The target is dTDP-4-dehydrorhamnose 3,5-epimerase.

Target sequence: MPFIEGVAVKKLKVIPDERGKLMEILRHDDEIFGKFGQVYITTAYPGVVKAWHFHNFQDDHFTVLRGMMKVVLYDGREDSPTHGKLNEFFIGEDNQMVVKIPKRVIHGFKCISATEAMVLNVVTEPYNHENPDEHRVDPHDNNIDYDWSRKDG

Starting binder sequence: GLQSFLDKFKEELREFLKSGKSRDEFAVFASQFFFENQDLLLEDPDSEMFIVSLEGDEFKESNFKIEEKTI

Predicted structure:
């Protein structure tokens, strides 16, 4: 499946041992790796949608440590060869991967597991408290042709 | 809980900074630390977000900002 320009994925492997588990999330020599600015964890309760977001300066290395999330990317970049394309990823304990989300690619996520999901994101710019690089598009009133509520079990 | 997570992170950060390893290697370390210690954060029902940010160009302890946020 073709990705949005600049989007990349790295599948992860969990190695259990007597102390717990090891998962190599990022290596400094990974092609998808940029520079370190910030790392954060955030959570979402079942069914919660956190969308739509984009950043002008930072790239994201997005993964889900616990639970399962639907992660959706939309290419709103006017000069992109993949302008208008959607990518949909199902990430978490049942499909462990890192997704690189380039700057200016619009993204959001929804917790699809029955339990709370936990996101880990390693980003390339530090947080700017005076002028945060966080921009939003309303998840339900926008020009993005995506329905967060469309899947029935 | 969160205090145990913070205490452990600060200790391991100090050890990492003494090791002479790079900022790029820190991203690897930090992501693994969060993965290995995530359960300490889940035991805190008031926290929804935990952020570690390097503010400035120098890779030293005083330039790390650590934040916890609730809804």
């Amino acid at each position: 499946m073709p990705f949005i320009e600049g989007v990349a994925v790295k599948k992860l492997k969990v190695i259990p041992d007597e102390r717990g588990k090891l998962m190599e999330i990022l290596r400094h020599d990974d092609e998808i790796f940029g520079k370190f600015g910030q790392v954060y964890i955030t959570t979402a309760y079942p069914g919660v949608v956190k969308a739509w977001h984009f950043h002008n300066f930072q790239d994201d290395h997005f993964t889900v440590l616990r639970g399962m999330m639907k992660v959706v990317l939309y290419d709103g970049r006017e000069d992109s060869p993949t302008h208008g394309k959607l990518n949909e990823f199902f990430i978490g304990e049942d499909n462990q991967m890192v997704v690189k989300i380039p700057k200016r690619v619009i993204h959001g996520f929804k917790c699809i597991s029955a339990t709370e999901a936990m996101v880990l994101n390693v980003v390339t710019e530090p947080y700017n408290h005076e002028n945060p690089d966080e921009h939003r598009v309303d998840p339900h009133d926008n020009n993005i042709d995506y329905d967060w509520s469309r899947k029935d079990g | 809980g969160l205090q145990s997570f913070l205490d452990k992170f600060k200790e391991e950060l100090r050890e990492f900074l003494k090791s002479g390893k790079s900022r790029d290697e820190f991203a690897v370390f930090a992501s693994q630390f969060f993965f290995e210690n995530q359960d300490l954060l889940l035991e805190d029902p008031d926290s929804e977000m935990f952020i570690v940010s390097l503010e400035g160009d120098e890779f030293k302890e005083s330039n790390f900002k650590i934040e916890e946020k609730t809804i």

Every structure and binding outcome here comes from prediction, and none has been measured.

Problem: S31, in the binder's second helix, rests against target I25. Is S31M predicted to compromise binding relative to the starting design?

Solution: Yes, severely. The candidate cannot be placed confidently on the target, so the start remains the working design. Methionine probably needs more room than this spot offers.

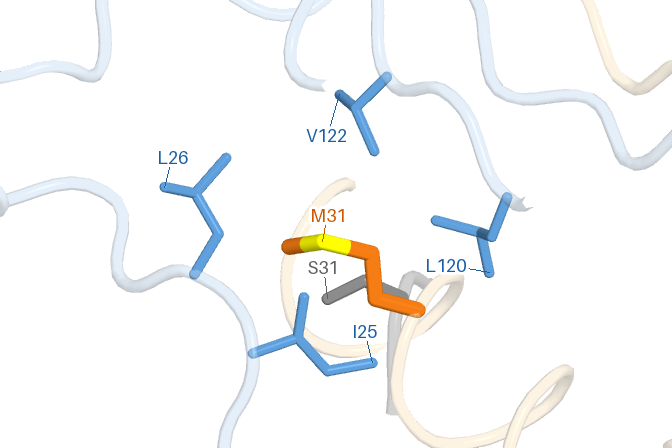
S31M, with the old side chain in gray, the new one in orange, and target I25, L26, L120 and V122 in blue. Throughout, dashed lines are the polar contacts of just the one model drawn; the text counts only contacts that most of the models share.

Problem: Binder E25, in the same helix, lies against target H28. What is the predicted binding consequence of E25D?

Solution: Decline. No reliable bound arrangement emerges, and E25 stays. Aspartate keeps the charge but is one carbon shorter, suggesting that reach toward H28 matters.

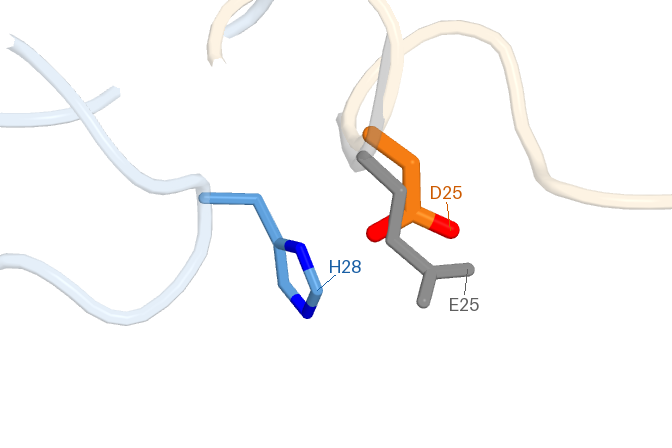
E25D beside target H28.

Problem: S31Y puts an aromatic ring in place of the binder serine touching target I25. Is this candidate modelled as a tighter or a looser binder than the working design?

Solution: Much looser, with no dependable placement on the target, so S31 stays. Both flexible methionine and rigid tyrosine fare badly, which points to bulk as the likely trouble.

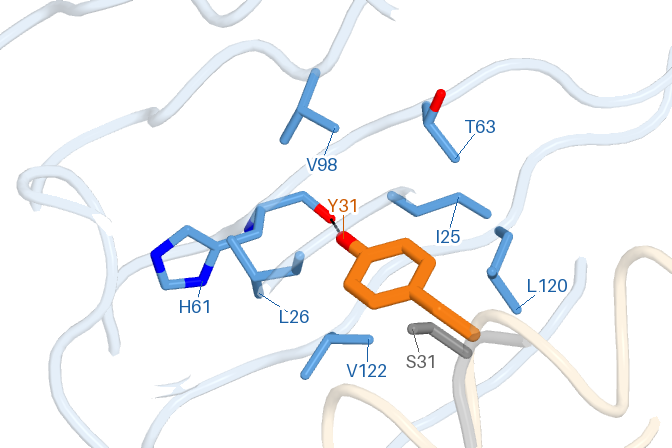
S31Y among target I25, L26, H61, T63, V98, L120 and V122.

Problem: I51, in the binder's first strand, leans on target Y40. Is I51R expected to compromise binding?

Solution: No, it is a large predicted improvement, and R51 joins the working design. Arginine keeps the Y40 contact and adds a contact with target Y127, a hydrogen bond to target Q38 and a salt bridge with target E134. Its long stem can lie against aromatic rings while its charged tip reaches polar partners. That apparently outweighs the contacts lost between binder M49, V52 and E67 and target Y40, V39 and H129, respectively.

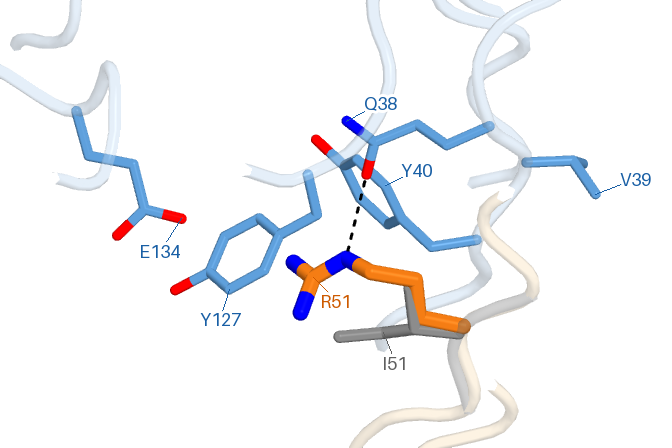
I51R with target Q38, V39, Y40, Y127 and E134.

Problem: Next door, binder F50 touches target I41 and pairs with it through a backbone hydrogen bond. What verdict describes the computed effect of F50V on binding?

Solution: Improvement. V50 is carried forward and keeps both interactions with I41. Elsewhere, binder D24 loses a hydrogen bond to the backbone of target F36, and binder F34 loses touch with target Y40. Valine generally suits strands, but the contacts do not explain the gain.

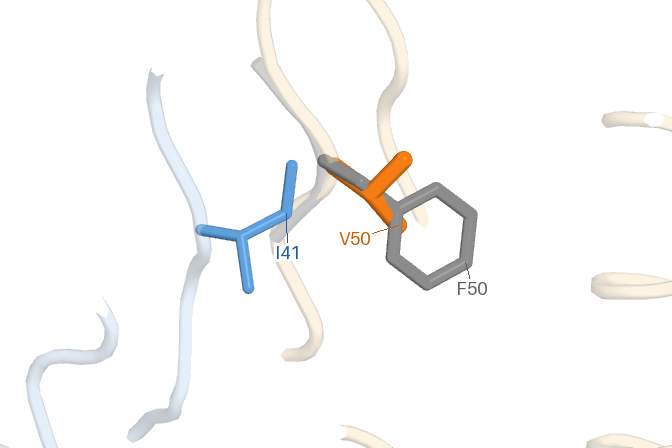
F50V beside target I41.

Problem: Binder Q32, in the second helix, hydrogen-bonds to the backbone of target M23 and I25. Is the Q32E candidate predicted to bind more tightly or more loosely?

Solution: Neither, and Q32 stays. Glutamate gives up those bonds, touches target L22 and sits near the like charge of target E24. The glutamine's bonds therefore seem to contribute little.

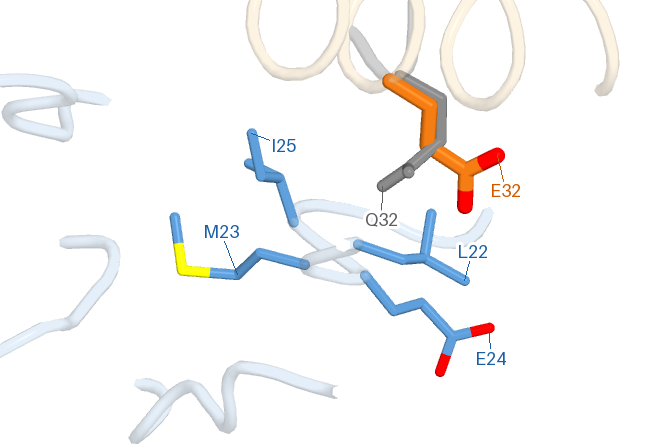
Q32E with target L22, M23, E24 and I25.

Problem: Binder S47, in the loop before the first strand, only grazes target T43. Does S47L compromise predicted binding?

Solution: No, it improves it, and L47 enters the working design. Its backbone now hydrogen-bonds to T43. A leucine side chain cannot make such a bond, so it may help indirectly by settling the loop.

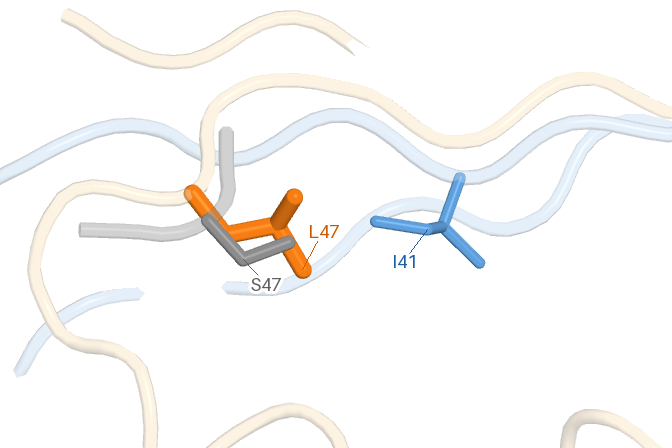
S47L near target I41.

Problem: Binder E55, in the loop after the first strand, hydrogen-bonds to target H129. What change in binding is predicted for E55D?

Solution: None. The shorter aspartate loses the bond and only brushes target P126, which suggests the bond is dispensable. The working design keeps E55.

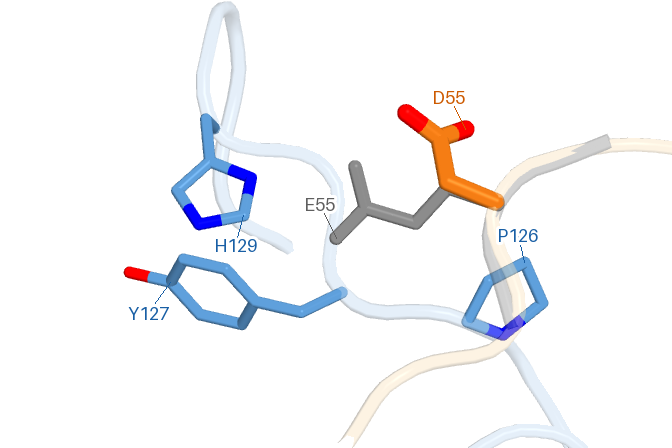
E55D with target P126, Y127 and H129.

Problem: The binder's own Q38, in the second helix, hydrogen-bonds to target R66. Does Q38D make the modelled binding tighter or looser?

Solution: Neither; it about matches the working design, which keeps glutamine. Aspartate forms a salt bridge with R66, apparently trading one polar interaction for another of similar worth.

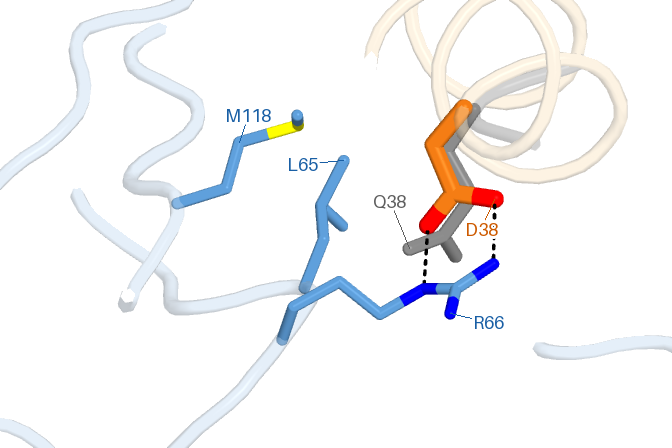
Binder Q38D with target L65, R66 and M118.

Problem: Binder R23, early in the second helix, has only a glancing contact with target F36. Is R23K predicted to compromise binding?

Solution: No, the candidate comes out level, and R23 stays. Lysine keeps the positive charge and meets F36 just as lightly, so little changes at the interface.

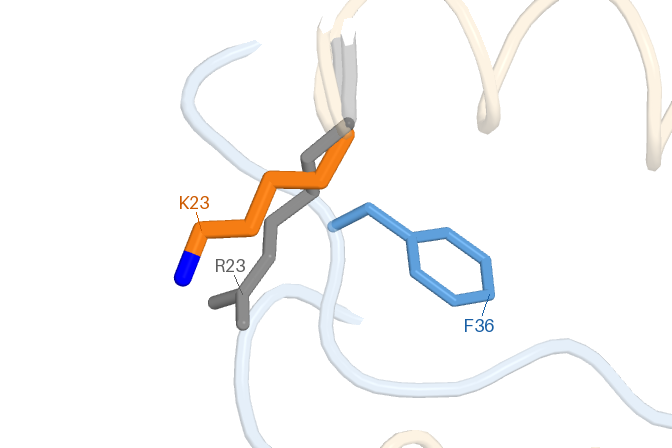
R23K near target F36.

Problem: K65, in the binder's second strand, lies against target H129. What is the expected binding consequence of K65R?

Solution: None. Arginine makes the same contact, so either long, basic side chain seems to serve. K65 is retained.

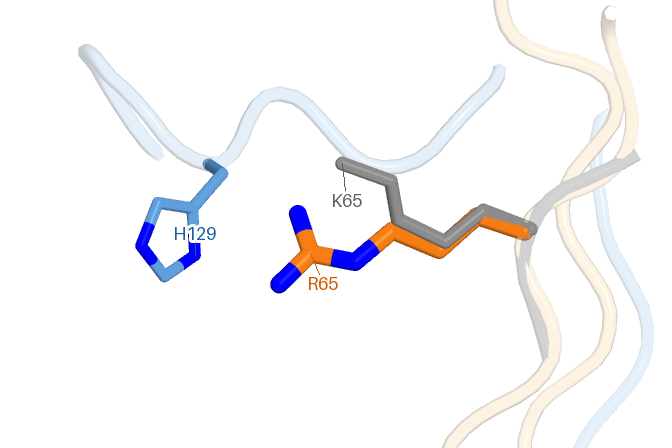
K65R beside target H129.

Problem: L47V shortens the binder loop residue whose backbone hydrogen-bonds to target T43. Is the predicted binding tighter or looser than that of the working design?

Solution: Neither, and L47 stays. Valine loses the bond and only skims T43, so that bond is unlikely to explain leucine's advantage over serine by itself. The nonpolar character shared by leucine and valine may matter more.

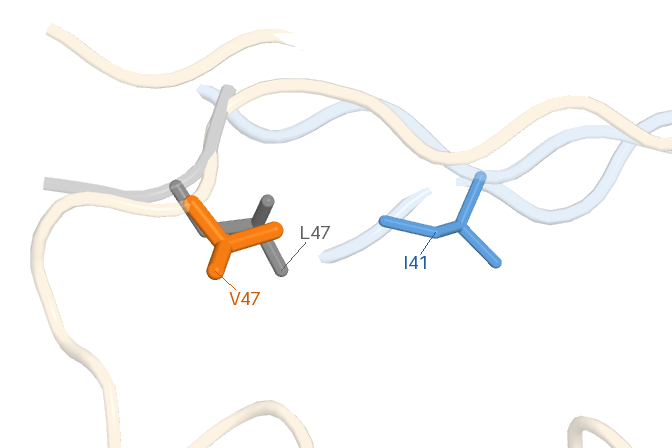
L47V near target I41.

Problem: Binder F34, in the second helix, nestles against target V39, I41 and L120. Does F34Y compromise computed binding?

Solution: No, it matches the working design, which keeps F34. Tyrosine holds those contacts and also reaches target Y40. The aromatic ring probably does the work on this nonpolar patch, with little added by the hydroxyl.

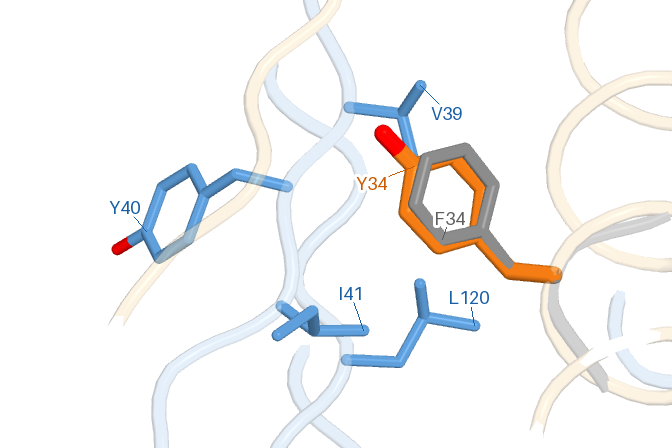
F34Y with target V39, Y40, I41 and L120.

Problem: Binder V50 touches target I41 and pairs with its backbone. What is the predicted effect on binding of V50F, which restores the starting residue?

Solution: None. Phenylalanine makes the same contacts, and V50 stays. Valine's earlier advantage does not reappear now that binder L47 is present, so it may depend on context or be less firm than it first looked.

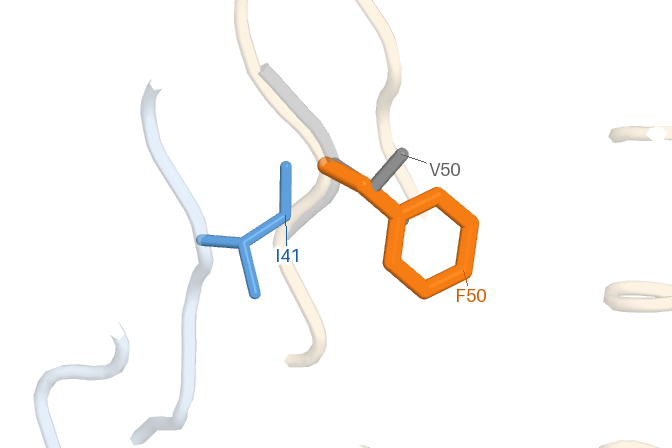
V50F beside target I41.

Problem: In the current working design, binder Q32 makes only faint contact with target M23, E24 and I25. On this background, is Q32E expected to bind more tightly or more loosely?

Solution: Again neither, and Q32 remains. Glutamate approaches target E24 without an evident penalty, perhaps because water screens the like charges.

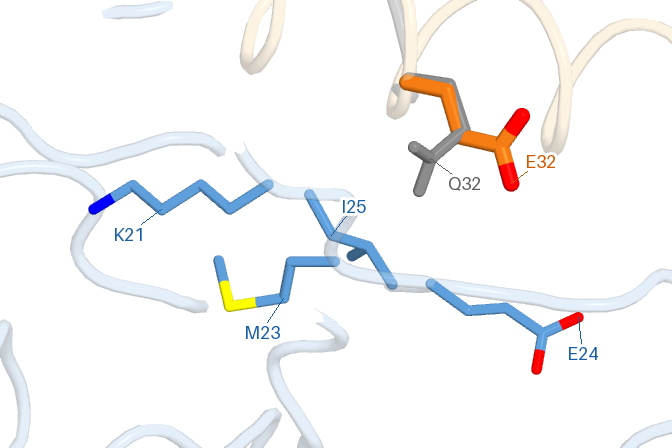
Q32E with target K21, M23, E24 and I25.

Problem: Binder E36, in the second helix, has no lasting contact with the target. Is E36Q predicted to compromise binding?

Solution: No, it fares about the same, and E36 stays. Glutamine hydrogen-bonds to the backbone of target K21, while binder F35 loses contact with target I25. The gain and the loss may cancel.

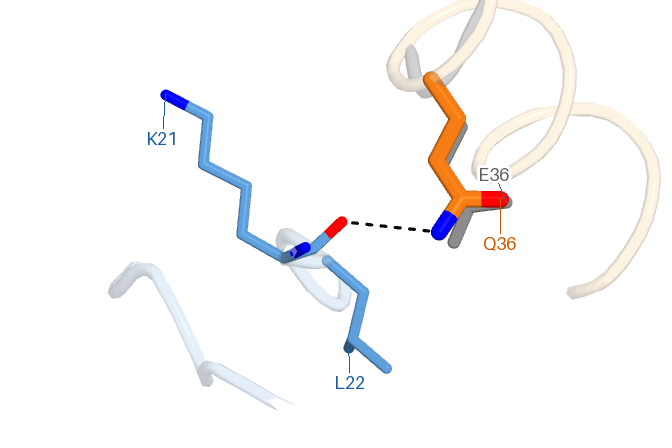
E36Q with target K21 and L22.

The best design overall is S47L+F50V+I51R, which has a confidently modelled interface and is predicted to bind far better than the start.

Final binder sequence: GLQSFLDKFKEELREFLKSGKSRDEFAVFASQFFFENQDLLLEDPDLEMVRVSLEGDEFKESNFKIEEKTI

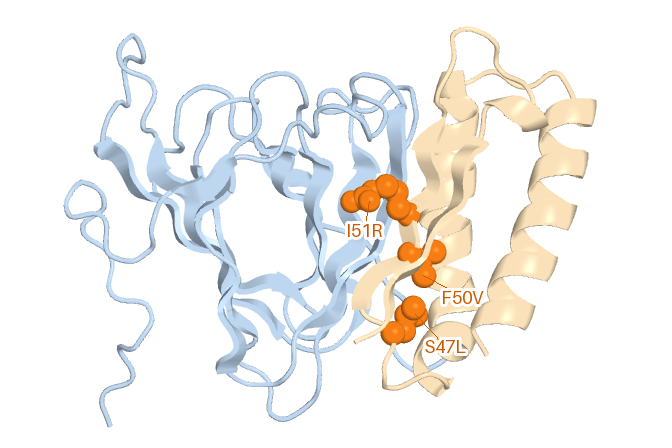
The final complex, with the target in pale blue, the binder in pale orange and the side chains of S47L+F50V+I51R as orange spheres.

The predictions favor a binder that meets this target with a strand and a helix. Along the strand, binder E48, V50, V52 and L54 pair with the backbone of target T43, I41, V39 and G37. The clearest gain comes from arginine at binder position 51, where a long side chain with a polar tip reaches target Y40, Y127 and Q38. A nonpolar leucine or valine suits binder position 47, and valine does at least as well as phenylalanine at 50.

On the helix, binder F26, A27, V28, F34, F35, L41 and L42 supply nonpolar contacts, with either phenylalanine or tyrosine accepted at 34. Binder Q38 and D39 offer polar and acidic partners to target R66. The conservative edits tried at binder positions 23, 32, 36, 38, 55 and 65 make little predicted difference, even when they add a hydrogen bond or salt bridge. The predictions favor keeping a full-length glutamate at binder position 25 and a small serine at 31: avoid shortening the first to aspartate, and above all avoid bulk at the second, where the helix meets target I25.